Biochemist: The target is the SPbeta prophage-derived putative transcriptional regulator YosT from Bacillus subtilis.

Target sequence: MKITIEELPELRIAYFRNVGEYGGKQNKELMESFKKWAQLNGVFHNSVILGIPQDDPSITPKEECRYDVGVVLNEDFNVLQPAQVGKLPGGKYAVFLLDHTKEAVSEFWGNIFSEIEKNSLTMRGEPIIERYTSQMIDNHLCEVLVPIQ

Starting nanobody, numbered sequentially along the chain: QVQLVESGGGLVQAGGSLRLSCAASRYTLRDFNIAWFRRAPGKEREFVAAIKRRGDSTYYADSVKGRFTISRDHAKNTVSLQMNSLRPEDTAVYYCAILLFHIFFIGGDTYHYWGQGTRVTVSA

The predicted pose of the binder on its target:
Amino acid sequence: MKITIEELPELRIAYFRNVGEYGGKQNKELMESFKKWAQLNGVFHNSVILGIPQDDPSITPKEECRYDVGVVLNEDFNVLQPAQVGKLPGGKYAVFLLDHTKEAVSEFWGNIFSEIEKNSLTMRGEPIIERYTSQMIDNHLCEVLVPIQ
Amino acid sequence: QVQLVESGGGLVQAGGSLRLSCAASRYTLRDFNIAWFRRAPGKEREFVAAIKRRGDSTYYADSVKGRFTISRDHAKNTVSLQMNSLRPEDTAVYYCAILLFHIFFIGGDTYHYWGQGTRVTVSA
């Protein structure tokens, strides 16, 4: 599994939030709704899309879990409702490129600690993020961003 | 190499107390959601208690609420589980875990980085 180290600046994002049980149709509907909003507002093409689960479902009641779908904004873009404005913290990230399949995702989770240790990296406790462009979506790829020290 | 090390297990009579401790090398535990789980003989691992990163909000399984207290010691970089009013049904191997998770659009999962466990036996 190929790892790239990126140092990101603090990023301004526009996002939609779902509150409720993660996964399945709710997340798909959230993404489709967000893509439509982003297209209508001219922020979808050549854009970086982020998926951010904010709450750990093993300790957060499933009806309270927050999932954000967002796009990285250029400076000066004025965000229109219903999107909210937020920020992604800057810092180092270990970036893993995956096939966007259930098998590849499951294998990634089975190996993440081993991969981090093999590369002498130390994780930060901030959310792990899914990242993709429209080009990655078309090729059934995604990136997983693991915050590191 | 990162390792979680649990300590403080042992044999205790019902009604007694034990304090478990979880320590880590290389990871600052206050930056992570930390939980205790336990596995009784012949059973699956079950959630016991958790402490959220940075804000120190705590969560407990109903079976231990009011009897167990999870806490952090930032100076020692440890998370502790104070277990009071112990019952025979609390007998288990107790595991400390760093909680990680991610949810992909095609599906997702949670996973935990586990310690080796410490045995707690509560005799009648």

Structural biologist: The structures and binding effects here are all computed predictions, not measurements.

Biochemist: Suppose N33K+I106Q goes into the binder. What happens to binding?

Structural biologist: It is predicted to weaken sharply. Binder Asn33 originally rests on target Ile59, and binder Ile106 on target His100, Thr101 and Lys102. The candidate has no reliable placement, so I can't separate the added charge from the lost hydrophobic side chain. The starting sequence remains the working design.

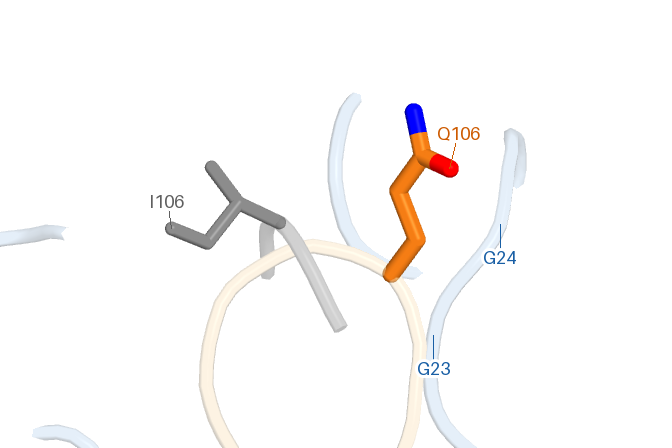
I106Q near target Gly23 and Gly24, with the old binder overlaid on the new pose, the old side chain gray, the new orange and target residues blue. Each close-up shows one of several predicted models, with close polar atoms joined by dashes; the text counts only contacts that most of the models share.

Biochemist: Does F32N damage binding?

Structural biologist: It does; predicted binding suffers badly, and the change is dropped. Binder Phe32, in CDR1, lies against the target loop at Met123, Arg124 and Gly125. With asparagine, no convincing complex emerges, suggesting that a small amide cannot replace the ring there.

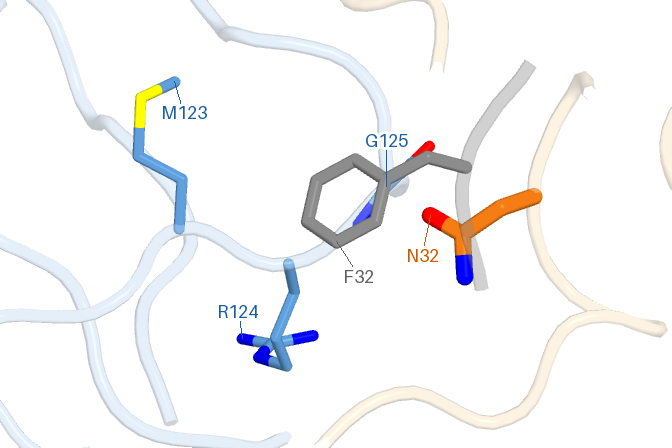
F32N beside target Met123, Arg124 and Gly125.

Biochemist: Is the D31T candidate a better binder than the working design?

Structural biologist: No, they're predicted to be on par, so Asp31 stays. Either side chain only grazes target Gly125, which may explain why the charge matters little.

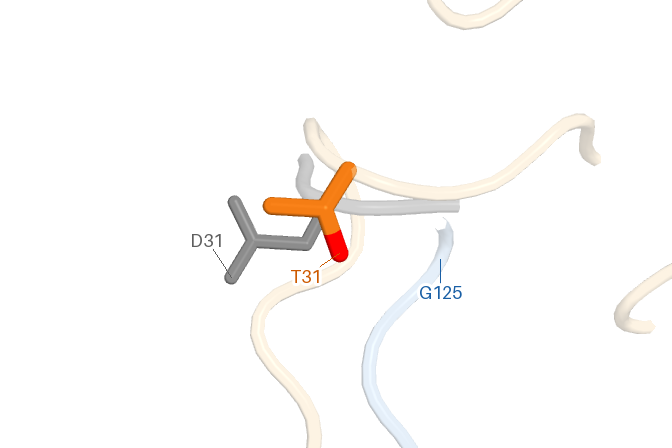
D31T beside target Gly125.

Biochemist: What would happen with H102L+I106P?

Structural biologist: Binding is expected to weaken, so the pair is set aside. Binder His102, in CDR3, contacts target Pro53, Trp109 and Ile128 through Glu130, hydrogen-bonding to the Ile128 backbone. Leucine cannot make that side-chain bond, and proline replaces the isoleucine lying along target His100 to Lys102. The new arrangement is too uncertain to blame either change.

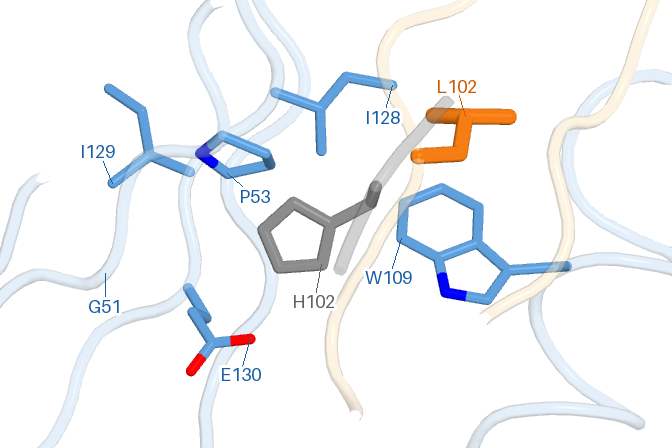
H102L among target Pro53, Trp109, Ile128 and Glu130.

Biochemist: Does F32K+H102R harm binding?

Structural biologist: Yes, severely in the prediction, and neither change is kept. Flexible cations replace the binder's rings beside target Met123 and Trp109. Charge may suit those nonpolar neighbors poorly, but there is no trustworthy pose to check.

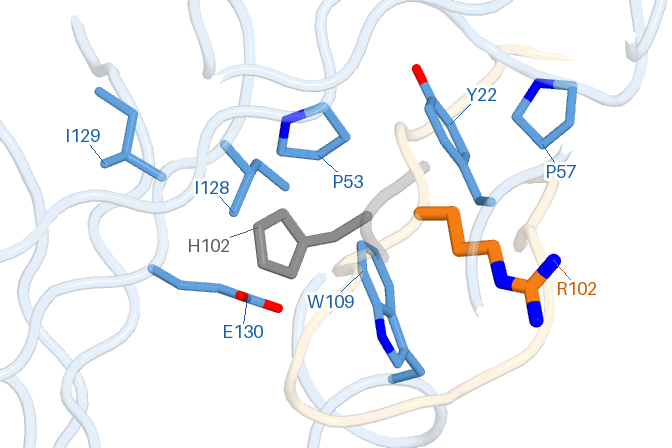
H102R among target Tyr22, Pro53, Trp109 and Glu130.

Biochemist: Does L99R+H112Q beat the working design?

Structural biologist: No, it's modelled as a poorer binder and is discarded. Binder Leu99 sits against target Asp56 and Ile59, while binder His112 only brushes target Ser58 and Phe113. Losing the leucine's packing is a plausible cause, though the changes come together and their new contacts are unresolved.

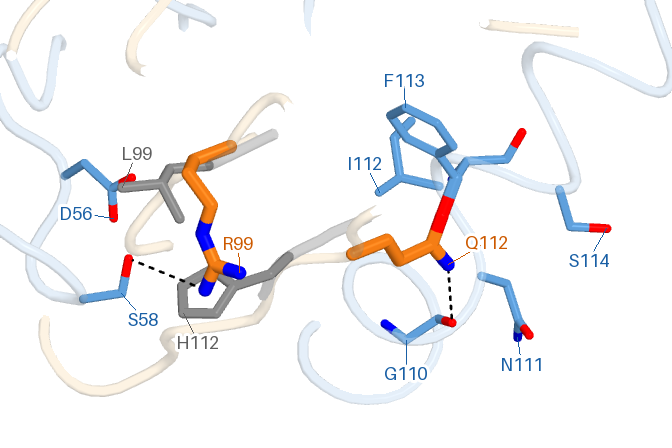
L99R+H112Q near target Asp56, Ser58 and Phe113.

Biochemist: Suppose the binder carries N33M+L100N. What follows?

Structural biologist: Predicted binding falls steeply, so the working design stands. Binder Asn33 meets target Ile59, and binder Leu100 meets target Phe113 and Met123. An amide probably suits that hydrophobic patch poorly, but the candidate cannot be placed reliably, and methionine may contribute too.

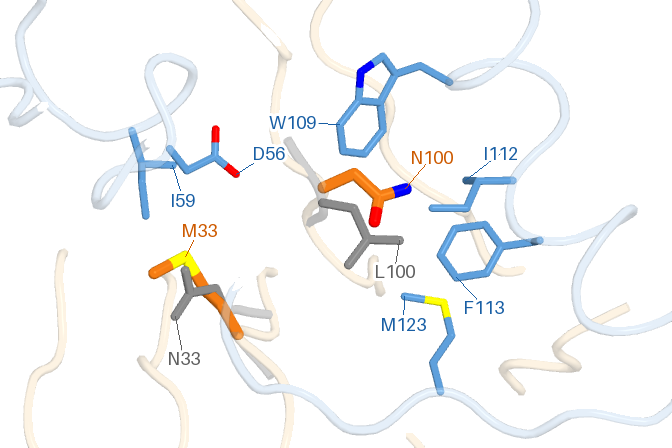
N33M+L100N near target Ile59, Phe113 and Met123.

Biochemist: Does L100F damage binding?

Structural biologist: It doesn't; predicted binding improves, and this becomes the working design. Phenylalanine keeps the leucine's partners, target Phe113 and Met123, and its broader aromatic face probably covers them better. Elsewhere, the backbone of binder Gln1 gains a hydrogen bond to target Glu117.

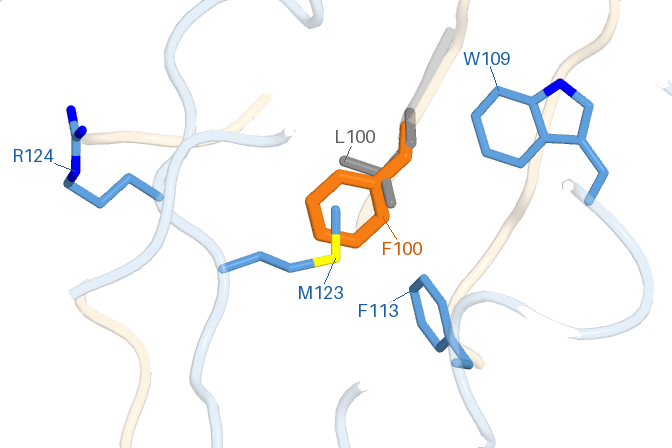
L100F beside target Trp109, Phe113 and Met123.

Biochemist: Is R26M+F105V an improvement on that?

Structural biologist: No, they're computed to be level, and neither change stays. Binder Met26 loses the arginine's hydrogen bond to target Thr122. Binder Val105 keeps target Asn27 and picks up Lys28, but gives up Met31, Tyr67 and His100. A new salt bridge from binder Arg53 to target Glu126 may compensate.

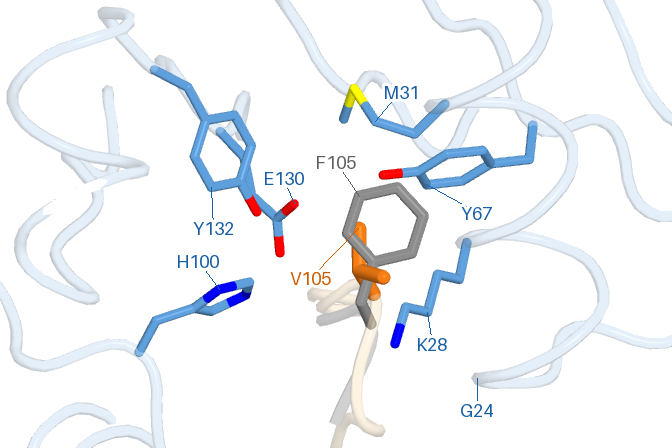
F105V near target Lys28, Met31, Tyr67 and His100.

Biochemist: What would H102F+Y111L do?

Structural biologist: Binding is predicted to improve, and both changes carry forward. Binder Phe102 loses the histidine's bond to the target backbone but keeps target Trp109 and Ile128 and reaches Val105, Phe108 and Val144. That hydrophobic pocket plausibly favors a nonpolar ring. Binder Leu111 retains the tyrosine's contacts with target Trp109 and Phe113, and could share the credit.

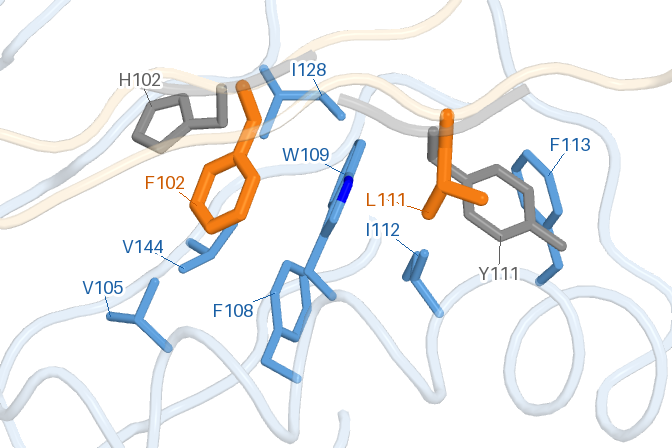
H102F+Y111L among target Val105, Phe108, Trp109, Phe113 and Val144.

Biochemist: Does R54G+F102Y hurt binding?

Structural biologist: It doesn't; modelled binding holds steady, and the working design is unchanged. Binder Tyr102 stays in the pocket, losing contact with target Phe108 but hydrogen-bonding to target Glu130. Binder Gly54 forfeits the arginine's salt bridge to target Glu126. The effects may cancel, or both may be small.

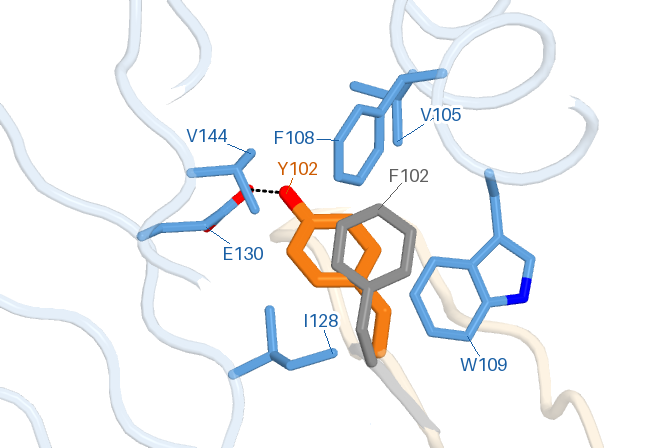
F102Y among target Phe108, Trp109, Ile128 and Glu130.

Biochemist: Is the I106P+D109E candidate the better binder?

Structural biologist: Yes, by prediction, and it becomes the working design. Binder Pro106 leaves the isoleucine's site along target His100 to Lys102 and just skims target Gly23, while binder Phe104 gains target Thr101. Binder Glu109 leans on target Trp109, as the aspartate does. Proline might favorably reshape CDR3, but the contacts don't clearly explain the gain, and neither change is isolated.

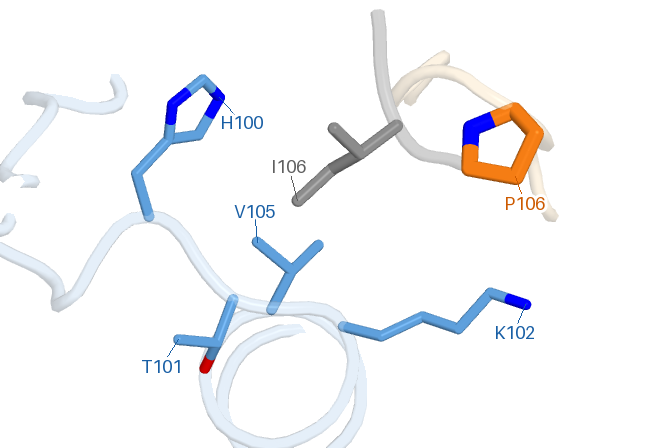
I106P near target His100, Thr101, Lys102 and Val105.

Biochemist: Suppose A50K+F101R is introduced. How does binding respond?

Structural biologist: It is expected to weaken greatly, so both are rejected. Binder Ala50 sits against target Ile59, and binder Phe101 covers target Pro53, Asp55, Asp56 and Pro57. Despite those nearby acids, the added cations give no dependable pose. Close packing may matter more here than opposite charge.

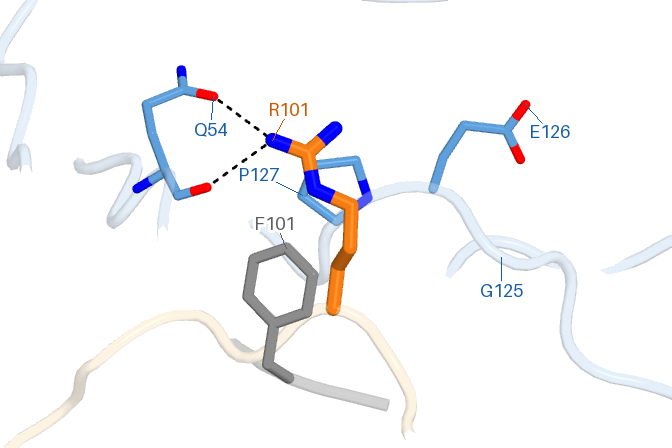
F101R near target Gln54, Gly125, Glu126 and Pro127, with the old binder overlaid on the new pose.

Biochemist: Does F104A damage binding?

Structural biologist: No, predicted binding is stable, though Phe104 stays in the binder. Its ring touches target His100, Thr101, Lys102, Val105 and Glu130, whereas alanine reaches only Val105. Either that packing adds little, or new hydrogen bonds from binder Arg26 to target Thr122 and Gln149 offset the loss.

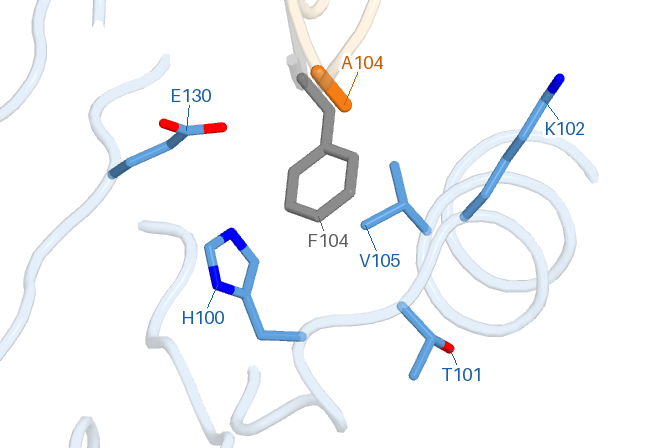
F104A near target His100, Thr101, Lys102, Val105 and Glu130.

Biochemist: Does E109V outperform the working design?

Structural biologist: Yes, it's predicted to bind better and is kept. Binder Val109 still lies against target Trp109 and adds a hydrogen bond to it through its own backbone, while binder Thr110 gains contact with target Asp56. A compact nonpolar group probably suits the indole better than a carboxylate.

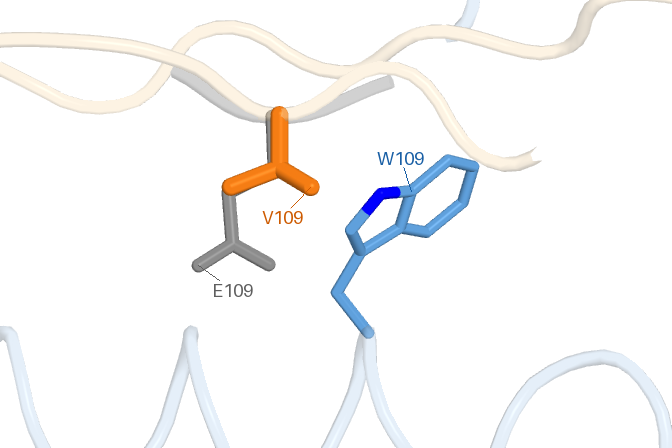
E109V beside target Trp109.

Biochemist: What would happen with F32H+I103S?

Structural biologist: Computed binding improves, and both changes are adopted. Binder His32 keeps a ring against target Arg124 and Gly125 but loses Met123. Binder Ser103 keeps target Pro53, gives up the isoleucine's contacts with Tyr22 and Pro57, and hydrogen-bonds to target Glu130. Pairing a hydroxyl with that carboxylate may help, though neither change is seen alone.

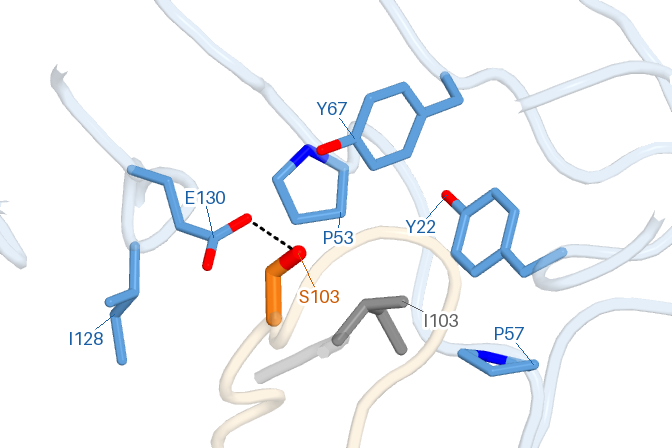
I103S among target Tyr22, Pro53, Pro57 and Glu130.

Biochemist: Which design comes out best overall?

Structural biologist: The one carrying F32H+L100F+H102F+I103S+I106P+D109V+Y111L. It is predicted to bind far better than the start, with a confidently modelled interface.

Its sequence: QVQLVESGGGLVQAGGSLRLSCAASRYTLRDHNIAWFRRAPGKEREFVAAIKRRGDSTYYADSVKGRFTISRDHAKNTVSLQMNSLRPEDTAVYYCAILFFFSFFPGGVTLHYWGQGTRVTVSA

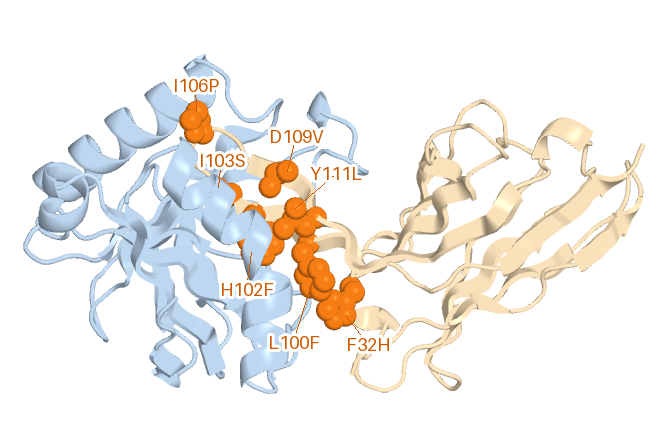
The whole final complex, with the target pale blue, the binder pale orange and side chains that differ from the start as orange spheres.

Biochemist: So what does this target want from a binder?

Structural biologist: The predictions favor a CDR3 that covers the hydrophobic surface around the target's helical Trp109 and Phe113. That means aromatic rings at binder positions 100 and 102, with aliphatic side chains at 109 and 111. The evidence is cleanest for Phe100 and Val109, each introduced alone.

They also favor a ring at binder position 32 against the target's Arg124 and Gly125 loop, and retaining binder Phe101 over target Pro53 and Pro57. A small hydroxyl at binder 103 meets target Glu130, and proline at binder 106 meets target Gly23, though both arrive with other changes. Binder positions 31 and 104 look more forgiving.

What they disfavor is asparagine at binder position 32 and, judging only from paired changes, a polar amide at 100 or long, positively charged side chains at 32, 33, 50, 99, 101 and 102, where the binder lies close against the target.